# Design review: a helical minibinder against HPr

The starting design was a 75-residue, three-helix minibinder modelled against the phosphocarrier protein HPr from Planctomycetota.

Target sequence: MPTRIKERQVSESSYEIEVEVRNPEGLHMRPAMQFVDLANTFDAEISVSNQDTTVDAKSIMQMTMLAATCGTRLTIRAEGVDARKAIDSLQELLDQIVSDVSSQSGVGQKDDG

Starting binder sequence: SDDEEALELIFESMRYMMKKIKESGRNRAAVKEYYRALAEKIERFAAEAGEEYSDEFKRIKERMKRYIDKILAAQ

Folding the sequences together gives this model.
Amino acid sequence: MPTRIKERQVSESSYEIEVEVRNPEGLHMRPAMQFVDLANTFDAEISVSNQDTTVDAKSIMQMTMLAATCGTRLTIRAEGVDARKAIDSLQELLDQIVSDVSSQSGVGQKDDG
Amino acid sequence: SDDEEALELIFESMRYMMKKIKESGRNRAAVKEYYRALAEKIERFAAEAGEEYSDEFKRIKERMKRYIDKILAAQ
Repeated sequence: MPTRIKERQVSESSYEIEVEVRNPEGLHMRPAMQFVDLANTFDAEISVSNQDTTVDAKSIMQMTMLAATCGTRLTIRAEGVDARKAIDSLQELLDQIVSDVSSQSGVGQKDDG
Repeated sequence: SDDEEALELIFESMRYMMKKIKESGRNRAAVKEYYRALAEKIERFAAEAGEEYSDEFKRIKERMKRYIDKILAAQ
């Protein structure tokens, strides 16, 4: 099942999607940094919300506050020139993170032991 | 790996720091103290890490500093 639960256009240049974190480890440091770095490439204001907290998707510091464990529902909102591209790209990244549970342990993972 | 474990520890430490900053109502002295403590830990990790991780840790510290400077300036 894709991570996107629903999508809506909030205004002329504002979009939001709701996604669910489905990987057991959640949005831990590596995927959080990938998300933040990708968000920083777009000319749009991008926020992420759980039930209690809304944070700036371009700030790794704020992103730590989400505590996005498996099963957490997140709303990603983007507004600006690149809003649609941002939403599509960020959803694609989340789909990769969530559906590839082994990527941290099997791909790009270094084992010093 | 040791460097990957350090990365995750940094993430958890940042989460803890952000929680404490939120609880303290942005007390300037407390915020600076939390920043200094975590920055020092990151510097130690960077000093012991391989090149790729060391650069990554330093970038994380720089992002943290910019955020801390921003919130202190806003108050």

The binder sat with its first and third helices across a methionine-rich surface. From helix 1, Leu7, Phe11, Met14 and Met18 covered a strip running from the target's Met29 to its Met61 and Met65. From helix 3, Ile60 met the target's Met29 and Met33, while Met64 and Tyr67 touched its Met61. At the polar edges, binder Glu4, Tyr53 and Glu56 engaged target Arg30, and binder Arg63 paired with target Asp37.

All structures and binding outcomes here were predicted from modelled interfaces, not measured.

## 1. Phe11→Trp

Phe11→Trp was predicted to boost binding. The larger ring kept phenylalanine's contacts with the target's His28, Met29, Ala32 and Thr64 and also reached its Ile60 and Met63. Fuller hydrophobic contact probably outweighed the loss of a hydrogen bond from binder Glu8 to the target's Met29 backbone. This design became the running best.

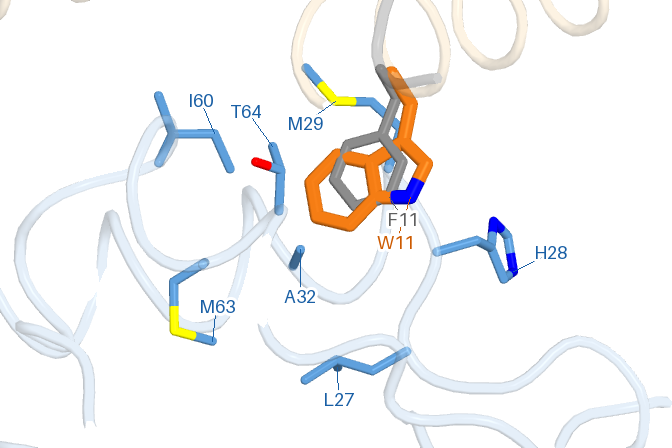
Phe11→Trp, with the old side chain in gray, the new in orange, and target residues including His28, Met29, Ile60 and Met63 in blue. In every panel, a dashed line is a polar contact in that particular model; the description keeps to bonds found in a majority of the models.

## 2. Glu8→Asn

With Glu8→Asn, predicted binding was essentially unchanged. Glutamate had hydrogen-bonded to target His28, which the shorter asparagine only grazed, while binder Glu4 gained contact with target Arg30. The His28 bond appeared dispensable, and the running best stayed as it was.

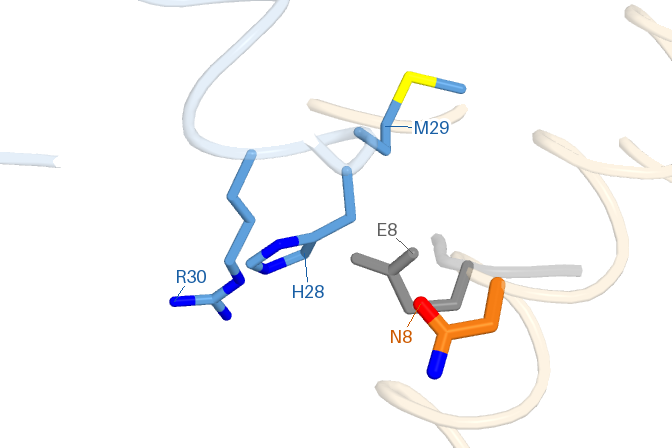
Glu8→Asn beside target His28, Met29 and Arg30.

## 3. Met14→Phe

Met14→Phe was predicted to destabilize the complex severely. Methionine had nestled among the target's Met29, Met61 and Thr64, but with phenylalanine no reliable binding arrangement emerged. A rigid ring may not fit where a flexible chain could.

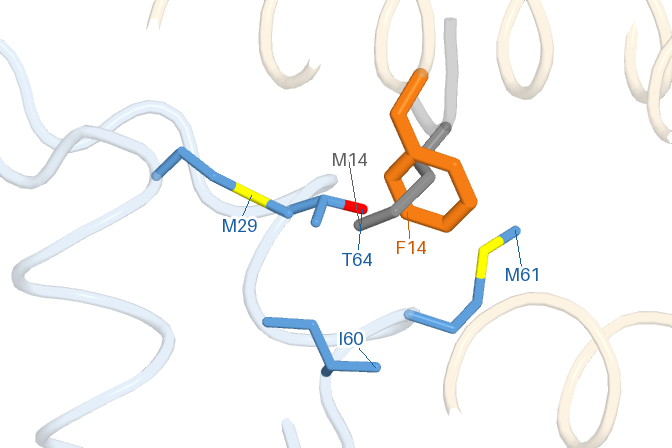
Met14→Phe among target Met29, Ile60, Met61 and Thr64.

## 4. Ile10→Val + Met14→Phe

Predicted binding was greatly reduced by Ile10→Val + Met14→Phe, and the binder's placement was again uncertain. Binder Ile10 had made no consistent target contact, and trimming it did not rescue Phe14, which had been enough to cause such a loss alone.

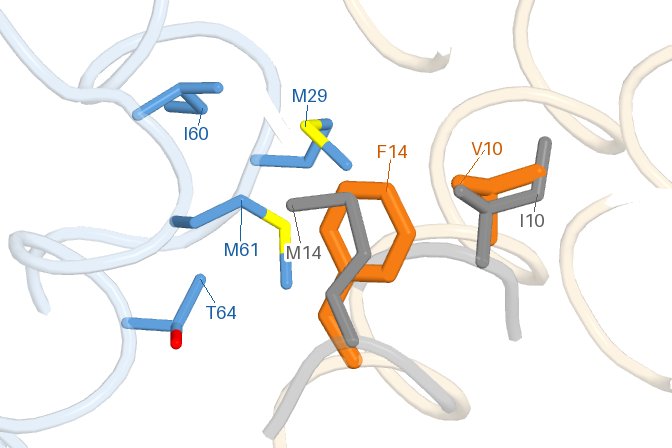
Ile10→Val + Met14→Phe near target Met29, Ile60, Met61 and Thr64.

## 5. Ile60→Leu

Ile60→Leu in the binder was predicted to diminish binding. Isoleucine had touched the target's Met29 and Met33, whereas leucine kept Met33 but exchanged Met29 for the target's own Ile60. Since the two side chains are isomers, the cost probably came from shape.

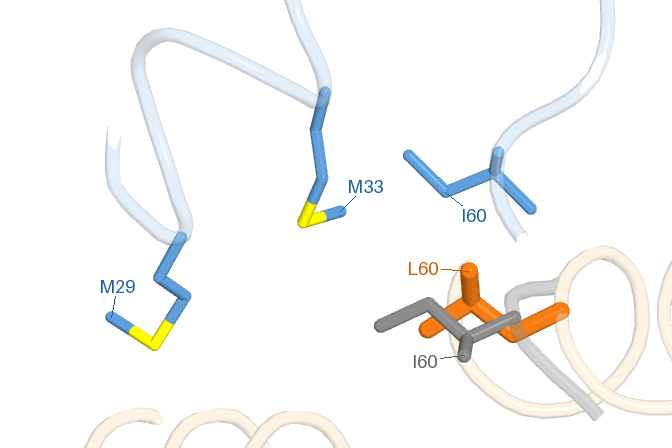
Binder Ile60→Leu with target Met29, Met33 and Ile60.

## 6. Met18→Arg

Met18→Arg was predicted to diminish binding sharply. Methionine had rested against the target's Met61 and Met65, and the arginine design could not be placed with confidence. Those nonpolar neighbors likely offered a charged group little in return for shedding its water.

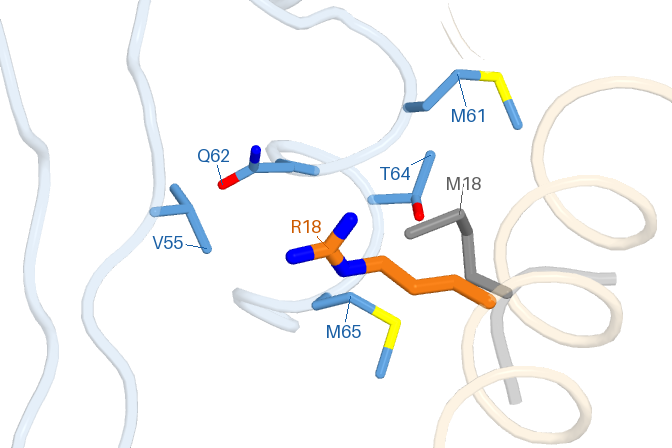
Met18→Arg near target Met61, Gln62, Thr64 and Met65.

## 7. Glu4→Met + Ile60→Lys

Glu4→Met + Ile60→Lys was predicted to destabilize the complex greatly, leaving no dependable pose. The pair removed an acid that had bridged to target Arg30 and put a charge where isoleucine had met target Met29 and Met33. Either could have been costly, and their effects were not separated.

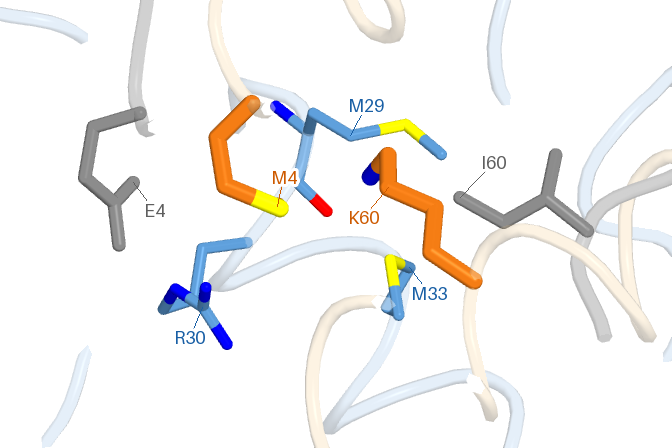
Glu4→Met + Ile60→Lys by target Met29, Arg30 and Met33.

## 8. Trp11→Gln

After Trp11→Gln, predicted binding was much reduced. Tryptophan had spanned the pocket around the target's Met29, Ala32, Ile60 and Met63, while the glutamine design found no convincing position. A polar amide was probably a poor match for this largely nonpolar site.

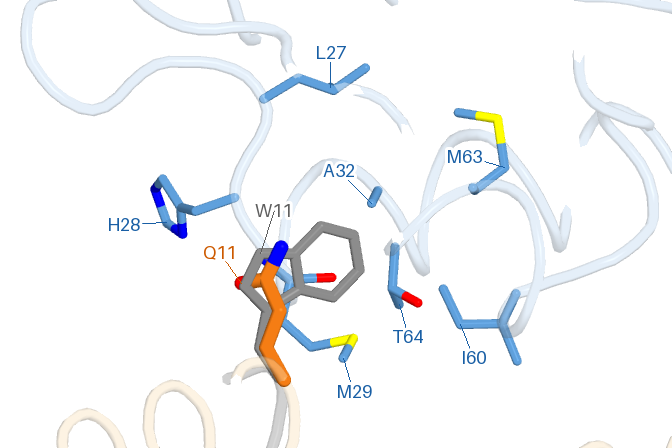
Trp11→Gln amid target His28, Met29, Ala32, Ile60, Met63 and Thr64.

## 9. Met18→Asn + Ile60→Lys

Met18→Asn + Ile60→Lys was predicted to diminish binding drastically, with no trustworthy pose. Two hydrophobic side chains became polar at once, one facing target Met61 and Met65, the other target Met29 and Met33. Lost nonpolar packing was the likely cause, though neither substitution was tried alone.

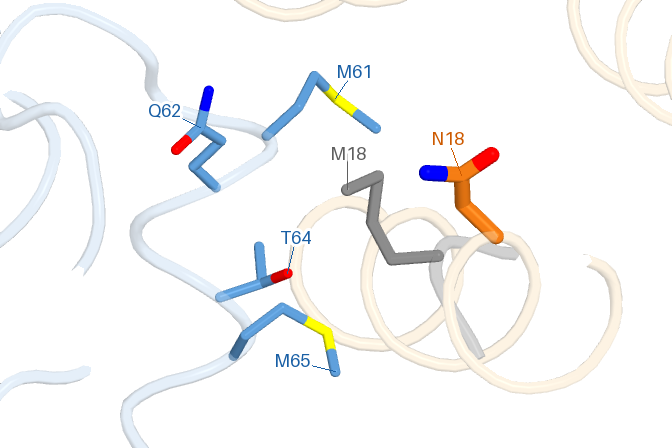
Met18→Asn near target Met61, Gln62, Thr64 and Met65.

## 10. Glu8→Lys + Glu56→Arg

Predicted binding was strongly reduced with Glu8→Lys + Glu56→Arg. Lys8 lost hold of target His28, and Arg56 only brushed target Arg30, giving up glutamate's salt bridge and its contact with target Met33. Binder Arg59 gained a bridge to target Asp37, but this did not compensate. Two charge reversals near a target arginine were plausibly unfavorable, although their separate shares remained unknown.

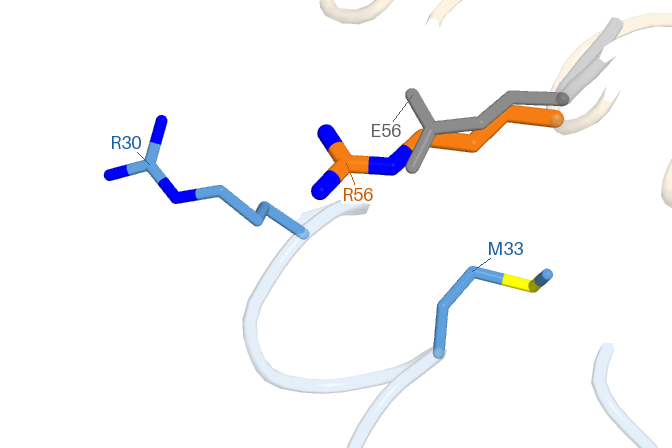
Glu56→Arg beside target Arg30 and Met33.

## 11. Glu8→Asn + Glu56→Asp

Glu8→Asn + Glu56→Asp was predicted to stabilize the complex. Asn8 again only skimmed target His28, while Asp56 kept the salt bridge to target Arg30 and let go of Met33. Binder Glu52 now also bridged to Arg30, Tyr53 leaned against it, and Ile10 reached target Met29.

Because Asn8 alone had been neutral, the gain pointed to Asp56, at least in this pairing. The shorter acid may have let neighboring side chains gather around the arginine. Both substitutions joined Trp11 in the new running best.

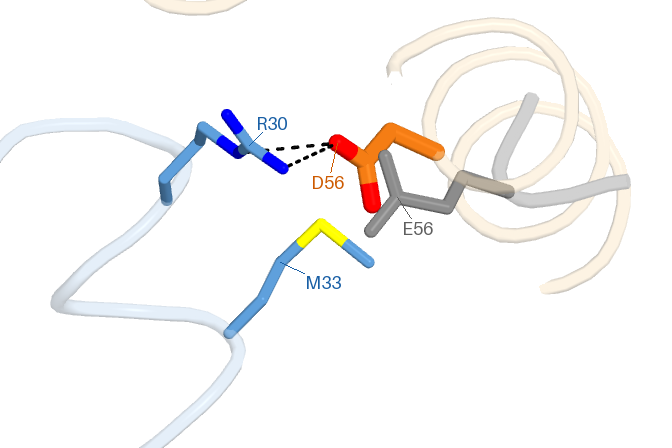
Glu56→Asp beside target Arg30 and Met33.

## 12. Met14→Phe

On the updated running best, Met14→Phe was predicted to diminish binding severely. Methionine had still contacted target Met29, Met61 and Thr64, and phenylalanine again left the pose unresolved. The changes at binder positions 8 and 56 had apparently made no room for a ring.

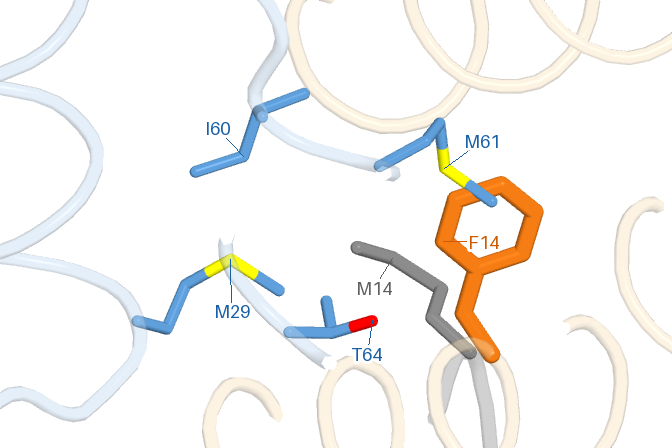
Met14→Phe with target Met29, Ile60, Met61 and Thr64.

## 13. Ile60→Leu

Ile60→Leu was predicted to destabilize this complex greatly. Here the binder's isoleucine had touched target Met29 and Ile60; leucine touched Met29 and Met33 instead, and binder Arg59 lost its contact with Met33. The exchange differed from that in design 5, suggesting a preference for isoleucine's shape over any single partner. The contacts did not explain the size of the loss.

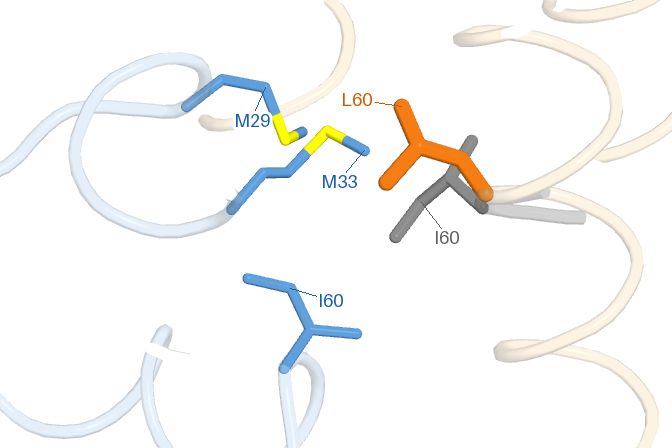
Binder Ile60→Leu against target Met29, Met33 and Ile60.

## 14. Tyr53→Asp

Tyr53→Asp left predicted binding greatly reduced. Tyrosine had both hydrogen-bonded to target Arg30 and lain against it, whereas aspartate made no lasting target contact. Binder Glu52 lost its bridge to Arg30, and a new one from binder Asp3 did not make up the difference. Despite its complementary charge, aspartate was probably too short to replace the ring.

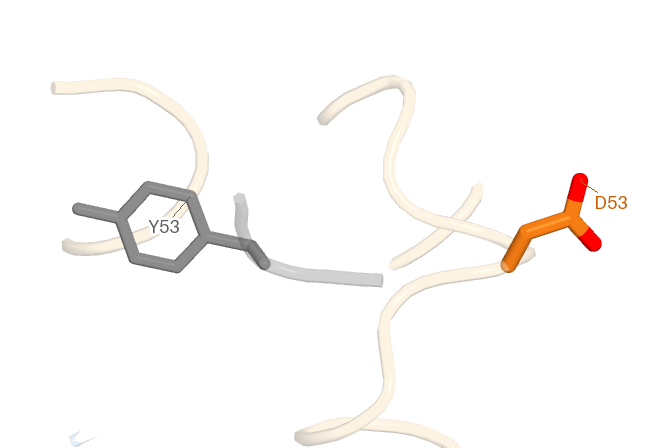
Tyr53→Asp, with no target residue near enough to be drawn.

## 15. Lys19→Ile + Tyr35→Ser

Lys19→Ile + Tyr35→Ser left predicted binding about unchanged. Neither binder position, in helices 1 and 2 respectively, touched the target consistently before or after. The bridge from binder Glu4 to target Arg30 disappeared without evident cost. The pair was not carried forward.

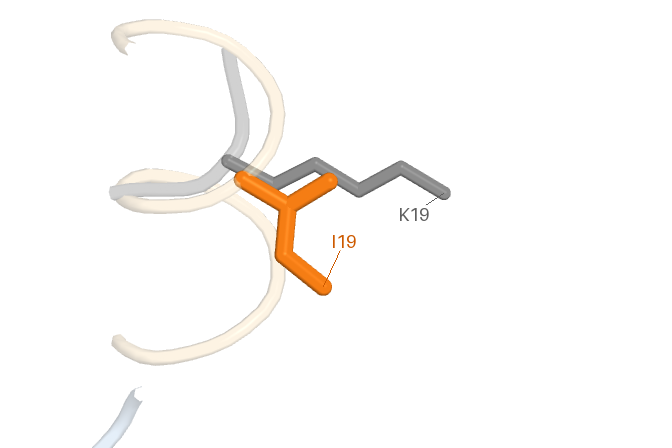
Lys19→Ile, with no target residue within drawing range.

## 16. Tyr53→Trp

Tyr53→Trp was predicted to diminish binding. Tryptophan still lay against target Arg30 but lacked tyrosine's hydrogen bond. Binder Glu4 and Leu7 also lost their contacts with that arginine, although the Glu52 backbone gained a hydrogen bond to it. An aromatic face seemed to preserve only part of tyrosine's contribution.

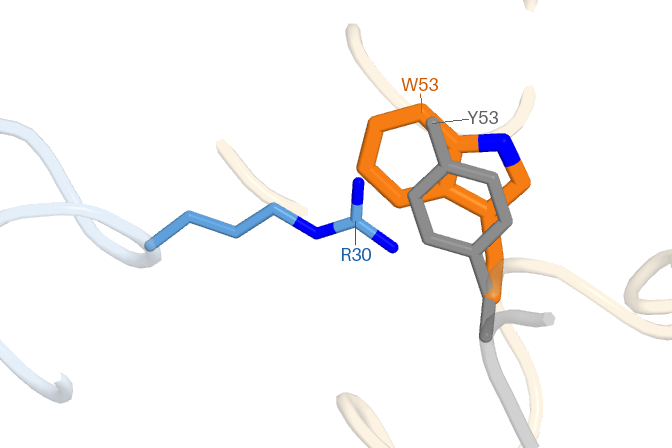
Tyr53→Trp next to target Arg30.

## 17. Tyr53→Arg

With Tyr53→Arg, predicted binding was sharply reduced. The substitution replaced a hydrogen-bonding ring with a positive charge close to target Arg30, which also lost its contacts with binder Leu7 and Glu52. Repulsion probably disrupted this cluster, and added packing from binder Met14 and Met17 did not offset it.

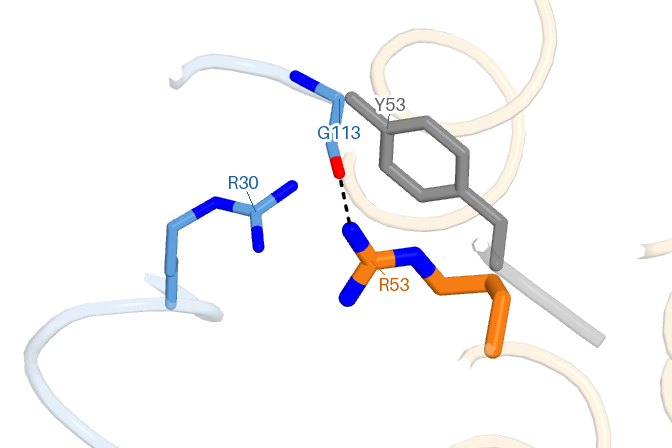
Tyr53→Arg with target Arg30 and Gly113.

## 18. Trp11→Met

Predicted binding was roughly unchanged by Trp11→Met. Methionine retained the target's His28, Met29 and Thr64 but lost its Ala32, Ile60 and Met63. Among other shifts, binder Met14 reached target Ile60 and binder Asn8 hydrogen-bonded to the target's Met29 backbone, which may have compensated. Set beside glutamine, this suggested that hydrophobic character mattered more than sheer size. The running best kept Trp11.

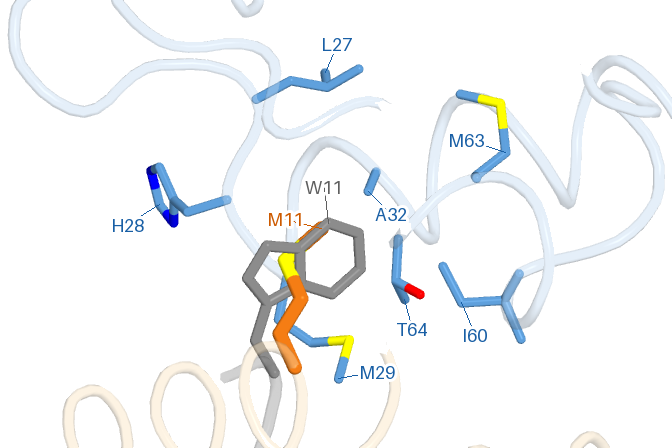
Trp11→Met amid target His28, Met29, Ala32, Ile60, Met63 and Thr64.

## 19. Met14→Phe + Ile60→Leu

Met14→Phe + Ile60→Leu was predicted to destabilize the complex severely, and no credible pose remained. Both original side chains had contacted target Met29, and each substitution had already been unfavorable alone. Combining them gave no sign that one could accommodate the other.

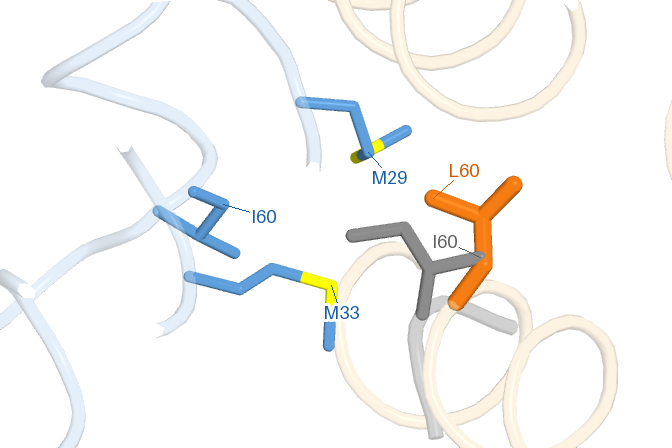
Binder Ile60→Leu near target Met29, Met33 and Ile60.

## The best design and what the predictions favored

Design 11 was the best overall, carrying Glu8→Asn + Phe11→Trp + Glu56→Asp. Its interface was modelled with confidence, and its predicted binding was greatly improved over the start.

Final binder sequence: SDDEEALNLIWESMRYMMKKIKESGRNRAAVKEYYRALAEKIERFAAEAGEEYSDDFKRIKERMKRYIDKILAAQ

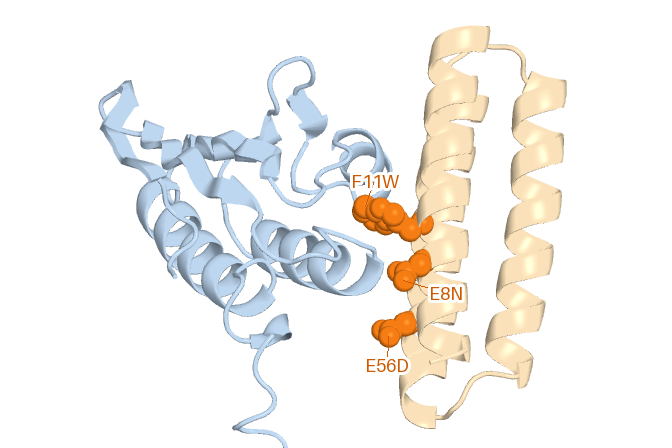
The whole final complex, with the target pale blue, the binder pale orange and side chains that differ from the start as orange spheres.

The predictions favored a closely fitted hydrophobic center over the target's Met29, Ile60, Met61 and Met65. On the binder, that meant tryptophan or methionine at position 11, methionine at 14 and 18, and isoleucine at 60. Glutamine at 11 and arginine at 18 were disfavored, and so were the nonpolar Phe14 and Leu60, so shape appeared to matter as well as polarity.

At the edge, the predictions favored surrounding target Arg30 with binder acids at 52 and 56, preferably aspartate at 56, and with Tyr53 for both ring contact and a hydrogen bond. Binder Arg59 and Arg63 paired with target Asp37, though neither was varied, while positions 8, 19 and 35 tolerated some change. The things to avoid were polar groups in the hydrophobic center, a ring at position 14 and positive charge next to the target's Arg30.